Researcher: The target is a Peptidase S8/S53 domain-containing protein from Bacillota.

Target sequence: MKNKVKAVLMDTGVDKNHEYLKDNIIGGMSFSCDDEYITADDNYEDKNGHGTSCASVIKREFKDVEIFAVKVLDEKGRTNIQILEEALKYFLDKNFRLINLSLSVIENEEVEDLYGICGKLKEKGKIIVCSLANGFEKSYPASFDNVIGVKGFILEDENSFWYSKDKDIQCIMDNNPYMNCKPDNSYSLFRKYNSAFCIQERE

Starting minibinder sequence: MEIYEVPSEYVEEIVDALADFLMGEDEEFSEEDIFFRRQMAARLERFADEHDPDSDDIVYIILDVEPGQFGLRIIRR

Predicted structure:
Amino acid sequence: MKNKVKAVLMDTGVDKNHEYLKDNIIGGMSFSCDDEYITADDNYEDKNGHGTSCASVIKREFKDVEIFAVKVLDEKGRTNIQILEEALKYFLDKNFRLINLSLSVIENEEVEDLYGICGKLKEKGKIIVCSLANGFEKSYPASFDNVIGVKGFILEDENSFWYSKDKDIQCIMDNNPYMNCKPDNSYSLFRKYNSAFCIQERE
Amino acid sequence: MEIYEVPSEYVEEIVDALADFLMGEDEEFSEEDIFFRRQMAARLERFADEHDPDSDDIVYIILDVEPGQFGLRIIRR
């Protein structure tokens, strides 16, 4: 019986031709802001690399994962809350259980609508996993109680993690997805401080 | 919370036992409990597959398996 995980990856896009990922990318789209309204199209090219890296982390955990890439970050990794709201609303009636956002917004007076959208997705049985912005105690949607928030920490082994349902940020993962390229277990401190969070996806 | 102090040569044996424990069935496990127990087991097995059994390291495996609280930490010394 097929036991494939279908996941939405909301990020900078994905390189669908990447040798490691090409068999796991089932499609994609983008959302962007032009003046005052959000538009969508079929271009999900990753001109940054962050989304492609996050996709590879997801595949490492779920070898047969089917990834639908949603570009919500521009080539400099920037977005706004209206783009996120429209992208998330789009998936309310789509057959994807898992939504990964390796991104957060830290400044907004109007997070109430985003919270409501995340709640509706959860009511439909969807799981949203979102990274906390580096250096902040709160960022959104990671800090919502209807979203699984993830933050990075030095845990010494990539397999380590902690989860607590009752915390504002429920998950702590090792903050070094690109670490330990050397056989003598030395760490590249530069890479640790510059690593983007890669969220571990649940099935 | 349980802490296991494991010489490298026994890591595979201990991981097999821990994975069996984590994958055990209980009708009261929520979907969340089952998911995280599977993740813990899978990560332990991945670690064991990559770990050198001939190493002199002592491996500390730390498990927290409570409703709503799941943790796995692996430390080599």

Modeller: Every structure and binding outcome here is a computational prediction, not an assay result.

Researcher: In the first trial, does the binder mutation R73Y improve on the starting design?

Modeller: No, predicted binding declines. The binder's R73, on strand 3, only grazes the target's L155 and S160, which does little to explain the loss. The variant cannot be placed reliably, and the starting design remains the parent, the best design so far.

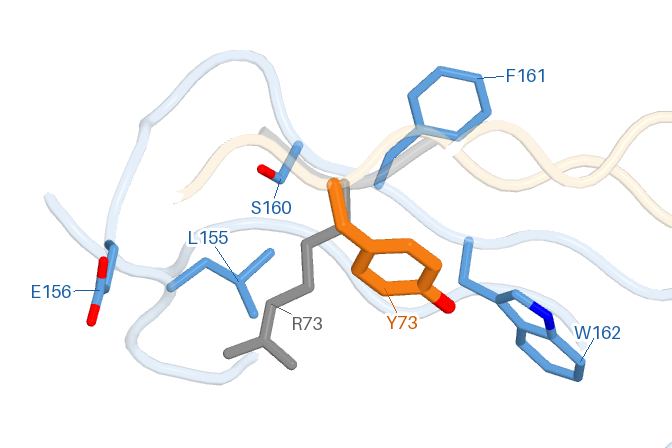
R73Y near target L155, S160 and W162, with the old side chain gray, the new one orange and target residues blue. Throughout, dashed lines are the polar contacts of just the one model drawn; the text follows the consensus of the predictions, so the two can differ.

Researcher: Is the R46Y variant a stronger binder?

Modeller: No, it is predicted to be weaker. R46, on the binder's helix 2, forms a salt bridge with target E61, hydrogen-bonds to N159 and lies against R60 despite their like charges. The variant's position is uncertain, but a neutral tyrosine cannot supply that salt bridge.

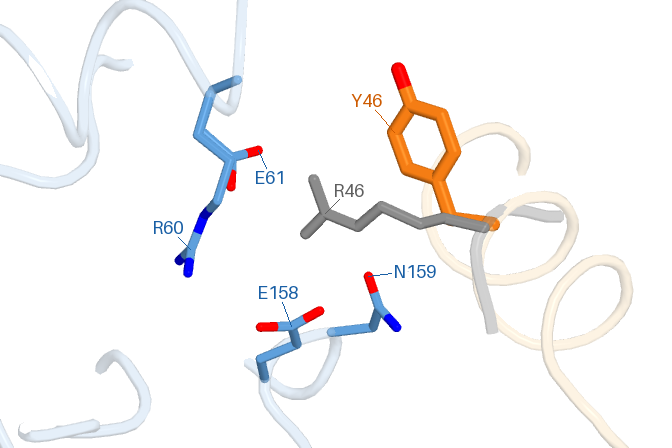
R46Y with target R60, E61, E158 and N159.

Researcher: Does R77Y leave binding intact?

Modeller: No, it impairs predicted binding. The binder's last residue, R77, pairs with target E156. No dependable arrangement emerges for the variant, though losing that charge pair is a plausible cause.

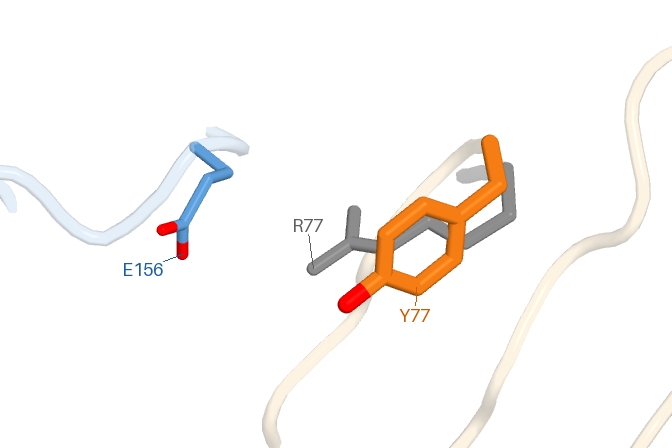
R77Y beside target E156.

Researcher: Would Q39F disrupt binding?

Modeller: No, it enhances predicted binding. On helix 2, the binder's Q39 only brushes target E61 and F62, whereas phenylalanine nestles against both, plus F161, M173 and F197. The ring probably fills a largely hydrophobic patch that glutamine leaves unused. Elsewhere, some packing is lost, but binder E32 gains a salt bridge to target K122, and binder F35 meets target L98. This variant becomes the parent.

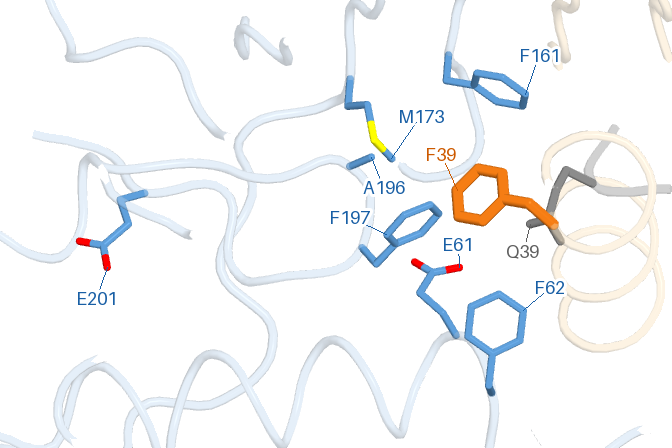
Q39F among target E61, F62, F161, M173 and F197.

Researcher: Would you expect R46S to destabilise the complex?

Modeller: Yes, it is likely destabilised severely, with no clear binding geometry. In the parent, R46 retains its contacts and also hydrogen-bonds to the backbone of target R60. Since both tyrosine and serine lose ground here, arginine's combination of reach and charge seems to matter.

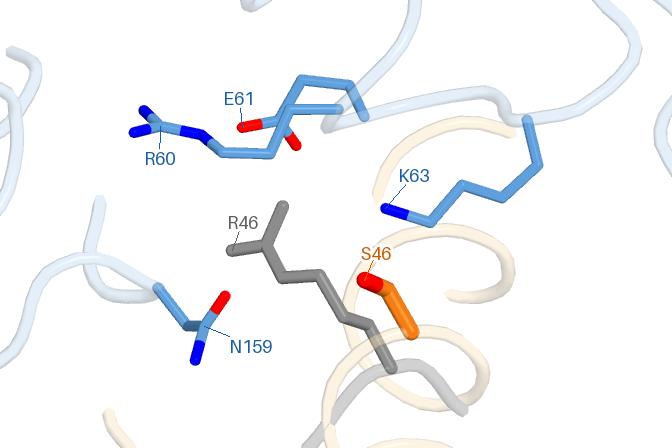
R46S with target R60, E61, K63 and N159.

Researcher: Up, down or flat: how does I74Y affect binding?

Modeller: Down, in the prediction. On strand 3, the binder's I74 rests against target N159. Tyrosine keeps that contact and adds target D157, so the contacts do not explain the decline.

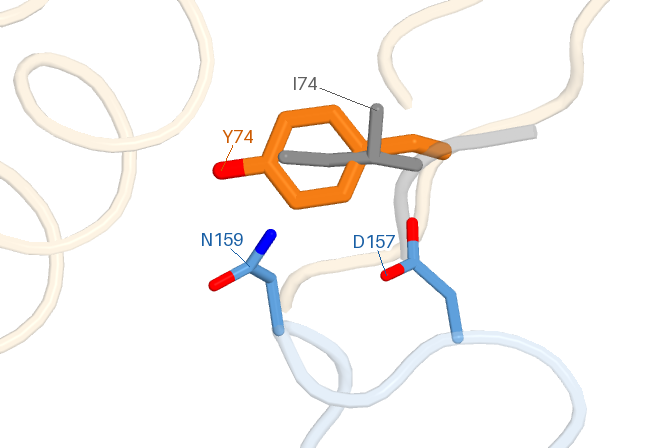
I74Y beside target D157 and N159.

Researcher: Compared with the parent, does G68M improve binding?

Modeller: No, computed binding declines sharply. The binder's G68 sits in a loop and shares a backbone hydrogen bond with target K165. The variant has no reliable placement. Glycine may permit a backbone shape or close approach that a side chain prevents.

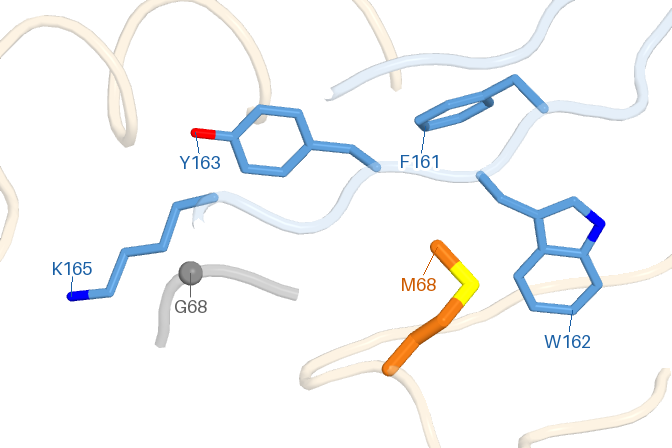
G68M laid onto the parent's pose, near target W162, Y163 and K165.

Researcher: Is the variant with F39I and R43L a stronger binder?

Modeller: No, it is predicted to be far weaker, and how it would sit is unclear. It gives up the binder's F39 ring along with R43, which extends from helix 2 to form a salt bridge with target E61 and a hydrogen bond to the N159 backbone. Either loss could be responsible.

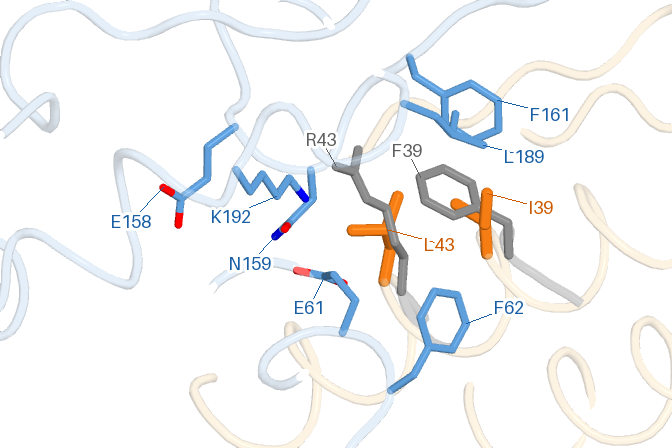
F39I and R43L with target E61, F62, N159 and F161.

Researcher: Do E50R and G68A together leave binding intact?

Modeller: No, they greatly impair modelled binding and leave no trustworthy arrangement. The binder's E50, on helix 2, lies near the similarly charged target E158. Arginine might relieve that repulsion but meet another from target R60, while alanine might disturb the loop's bond to target K165. Their effects cannot be separated.

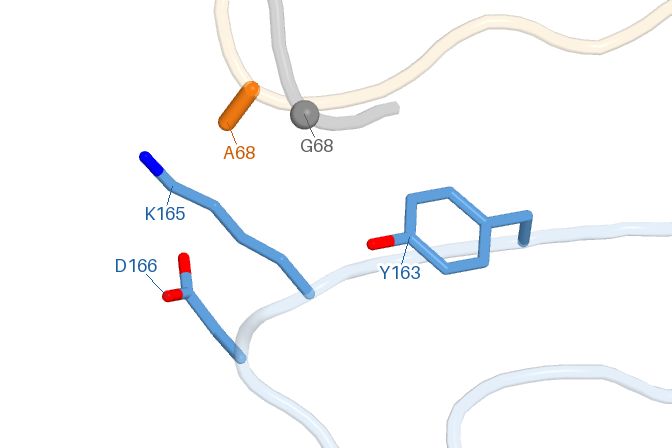
G68A laid onto the parent's pose, near target Y163, K165 and D166.

Researcher: Would F39Y disrupt binding?

Modeller: Yes, predicted binding is badly disrupted, and the variant cannot be positioned with confidence. Tyrosine adds only a hydroxyl, so the patch around target F62, F161 and M173 may lack room for it or a hydrogen-bonding partner.

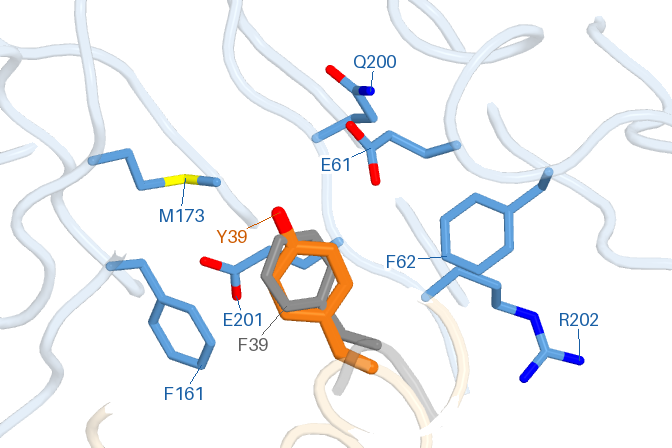
F39Y among target E61, F62, F161 and M173.

Researcher: Would you expect M23E with F70Y to destabilise the complex?

Modeller: No, it is predicted to be greatly stabilised. On helix 1, the binder's M23 has no consistent partner, but glutamate forms a salt bridge with target K2. On strand 3, binder Y70 keeps phenylalanine's contacts with target F161 and Y163, including the backbone bond to Y163. Binder F35 also reaches target F62. The new charge pair may help, but neither mutation is tested alone. Both enter the parent.

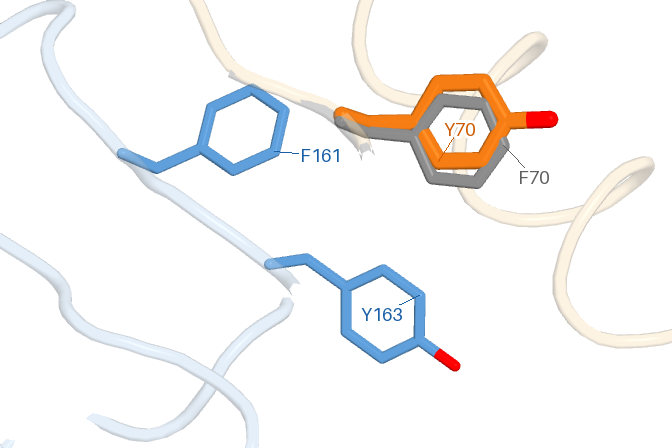
F70Y beside target F161 and Y163.

Researcher: Up, down or flat for R43N with E50K?

Modeller: Far down, as modelled, with no settled geometry. Asparagine lacks the charge and length with which binder R43 engages target E61 and the backbones of N159 and S160. Lysine reverses the binder's charge near target E158 and could also contribute.

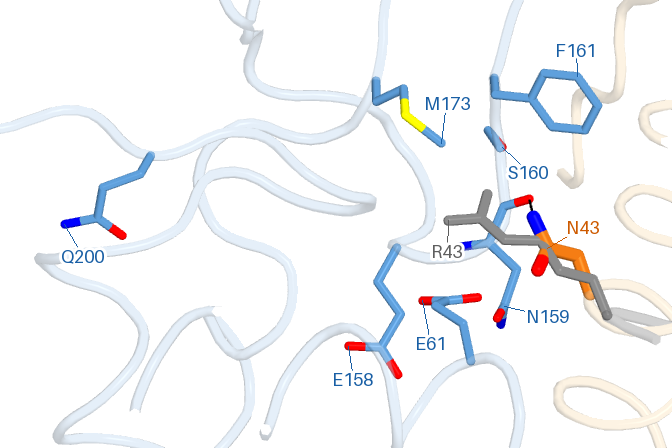
R43N with target E61, E158, N159 and S160.

Researcher: Does R73Q improve binding over the parent?

Modeller: No, predicted binding is on a par. Both side chains skim target D157 and S160, and glutamine also brushes W162. The charge seems dispensable here, although tyrosine fares worse in the starting design. The parent keeps R73.

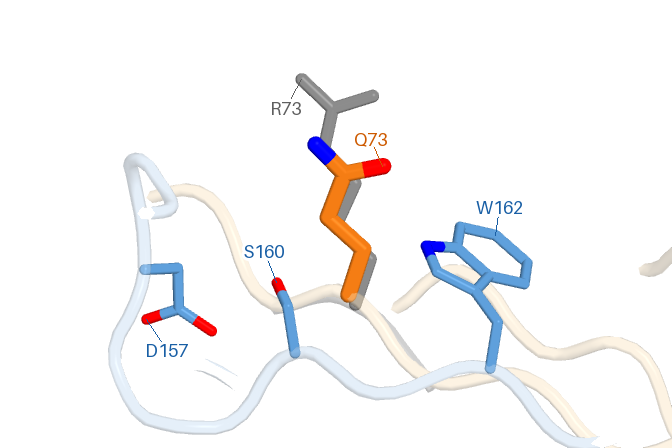
R73Q near target D157, S160 and W162.

Researcher: Is the variant with Y70H and I74L a stronger binder?

Modeller: No, it is expected to be much weaker. Histidine holds on to target Y163 but loses F161, while leucine stays against target N159 but loses a backbone hydrogen bond to D157. The smaller, more polar ring or leucine's lower preference for strands could each loosen strand 3.

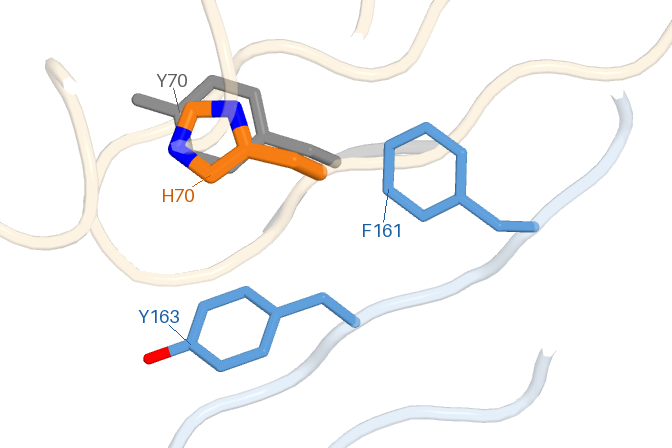
Y70H beside target F161 and Y163.

Researcher: Does F36I leave binding intact?

Modeller: Yes, and it improves predicted binding. On helix 2, the binder's F36 contacts target I148, F161, Y163 and C171, and isoleucine keeps only F161 and Y163. Binder F35 gains target V129, and binder Q69 hydrogen-bonds to target S164. Meanwhile, binder R46 loses its bond to the target R60 backbone, and binder Y70 leaves target F161. The smaller side chain may let the helix settle better, though these mixed changes do not establish that. I36 joins the parent.

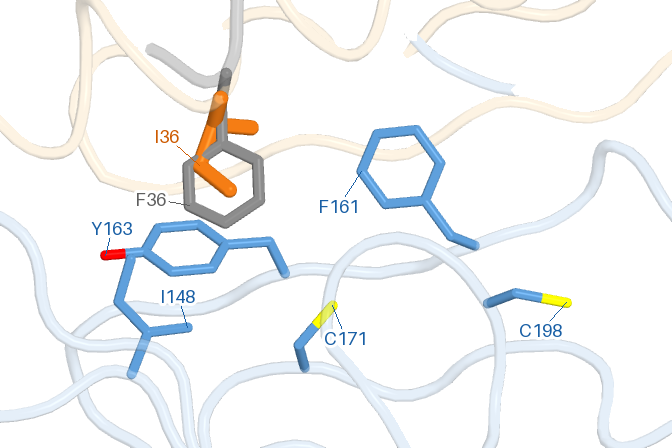
F36I among target I148, F161, Y163 and C171.

Researcher: Would E31L disrupt binding?

Modeller: No, computed binding looks undisturbed. The binder's E31, on helix 2, pairs with target R97 and touches G125. Leucine trades the salt bridge for contact with target I127, and binder R73 gains target W162. These changes may cancel out, and the parent keeps E31.

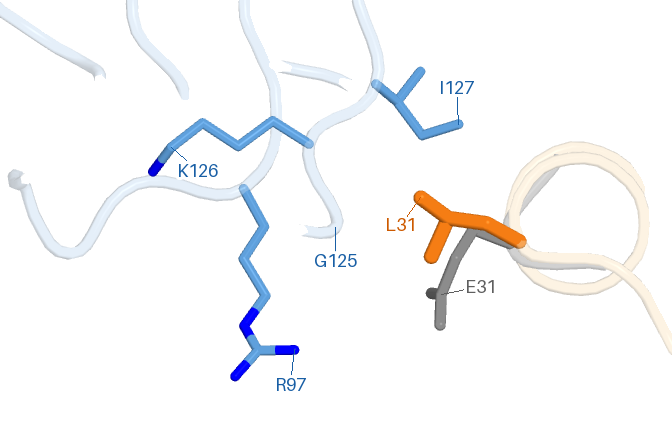
E31L with target R97, G125 and I127.

Researcher: Would you expect E31Y with R43Y to destabilise the complex?

Modeller: Yes, I would expect a large loss of stability. Binder Y31 still touches target G125, and binder Y43 still engages target N159 and S160, but the salt bridges to R97 and E61 disappear. Despite some new contacts, binder R46 also loses its bond to target N159, and binder L72 its packing against target F161. Since position 31 tolerates leucine, R43Y is the likelier cause, but it is not isolated.

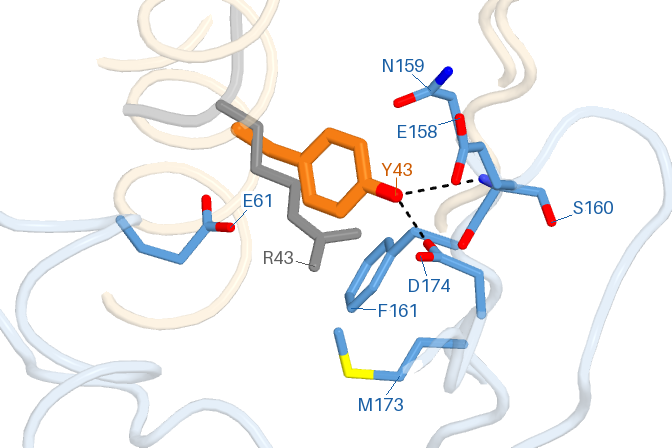
R43Y with target E61, N159, S160 and F161.

Researcher: Up, down or flat for I36Y?

Modeller: Steeply down in the prediction, with no credible placement. The binder's I36 fits against target F161 and Y163. Isoleucine outranks both phenylalanine and tyrosine here, suggesting that the site prefers a compact, nonpolar side chain.

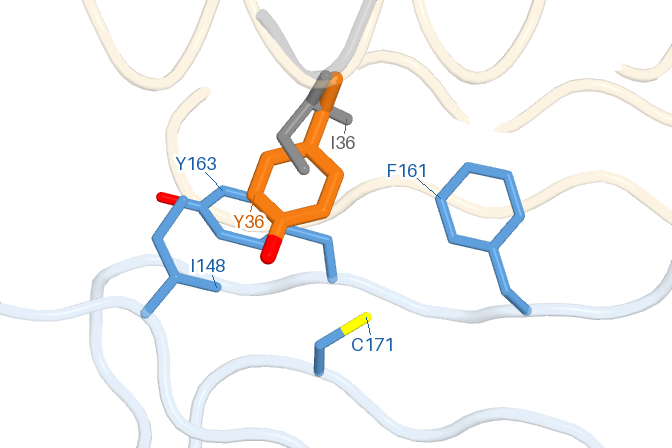
I36Y laid onto the parent's pose, among target I148, F161, Y163 and C171.

Researcher: Which design ranks highest overall?

Modeller: The one carrying M23E, F36I, Q39F and F70Y. It is predicted to bind far better than the start, through a confidently modelled interface.

Final sequence: MEIYEVPSEYVEEIVDALADFLEGEDEEFSEEDIFIRRFMAARLERFADEHDPDSDDIVYIILDVEPGQYGLRIIRR

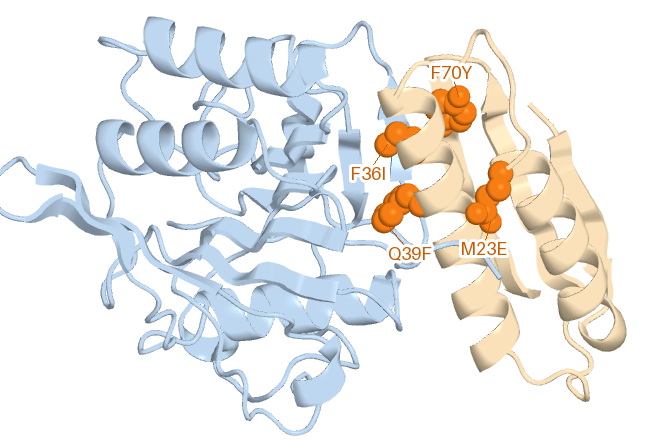
The final complex, with the target pale blue, the binder pale orange and the side chains that differ from the start as orange spheres.

Researcher: What does this target want from a binder?

Modeller: The predictions favor a hydrophobic face on the binder's helix 2: phenylalanine at 39 against target F62, F161 and M173, and compact isoleucine at 36 against target F161 and Y163, supported by binder F35 and M40. Beside that face, they favor arginine at 46, and probably at 43, to engage target E61 and N159.

The binder's G68, Y70 and L72 pair backbone to backbone with the target's K165, Y163 and F161. Glycine is preferred at 68, and tyrosine at 70 is favored jointly with glutamate at 23, which reaches target K2. Binder positions 31 and 73 accept leucine and glutamine respectively, without gain.

The predictions argue against tyrosine at binder positions 36, 39, 46, 73, 74 and 77, against adding bulk at 68, and against removing the arginines that pair with target E61.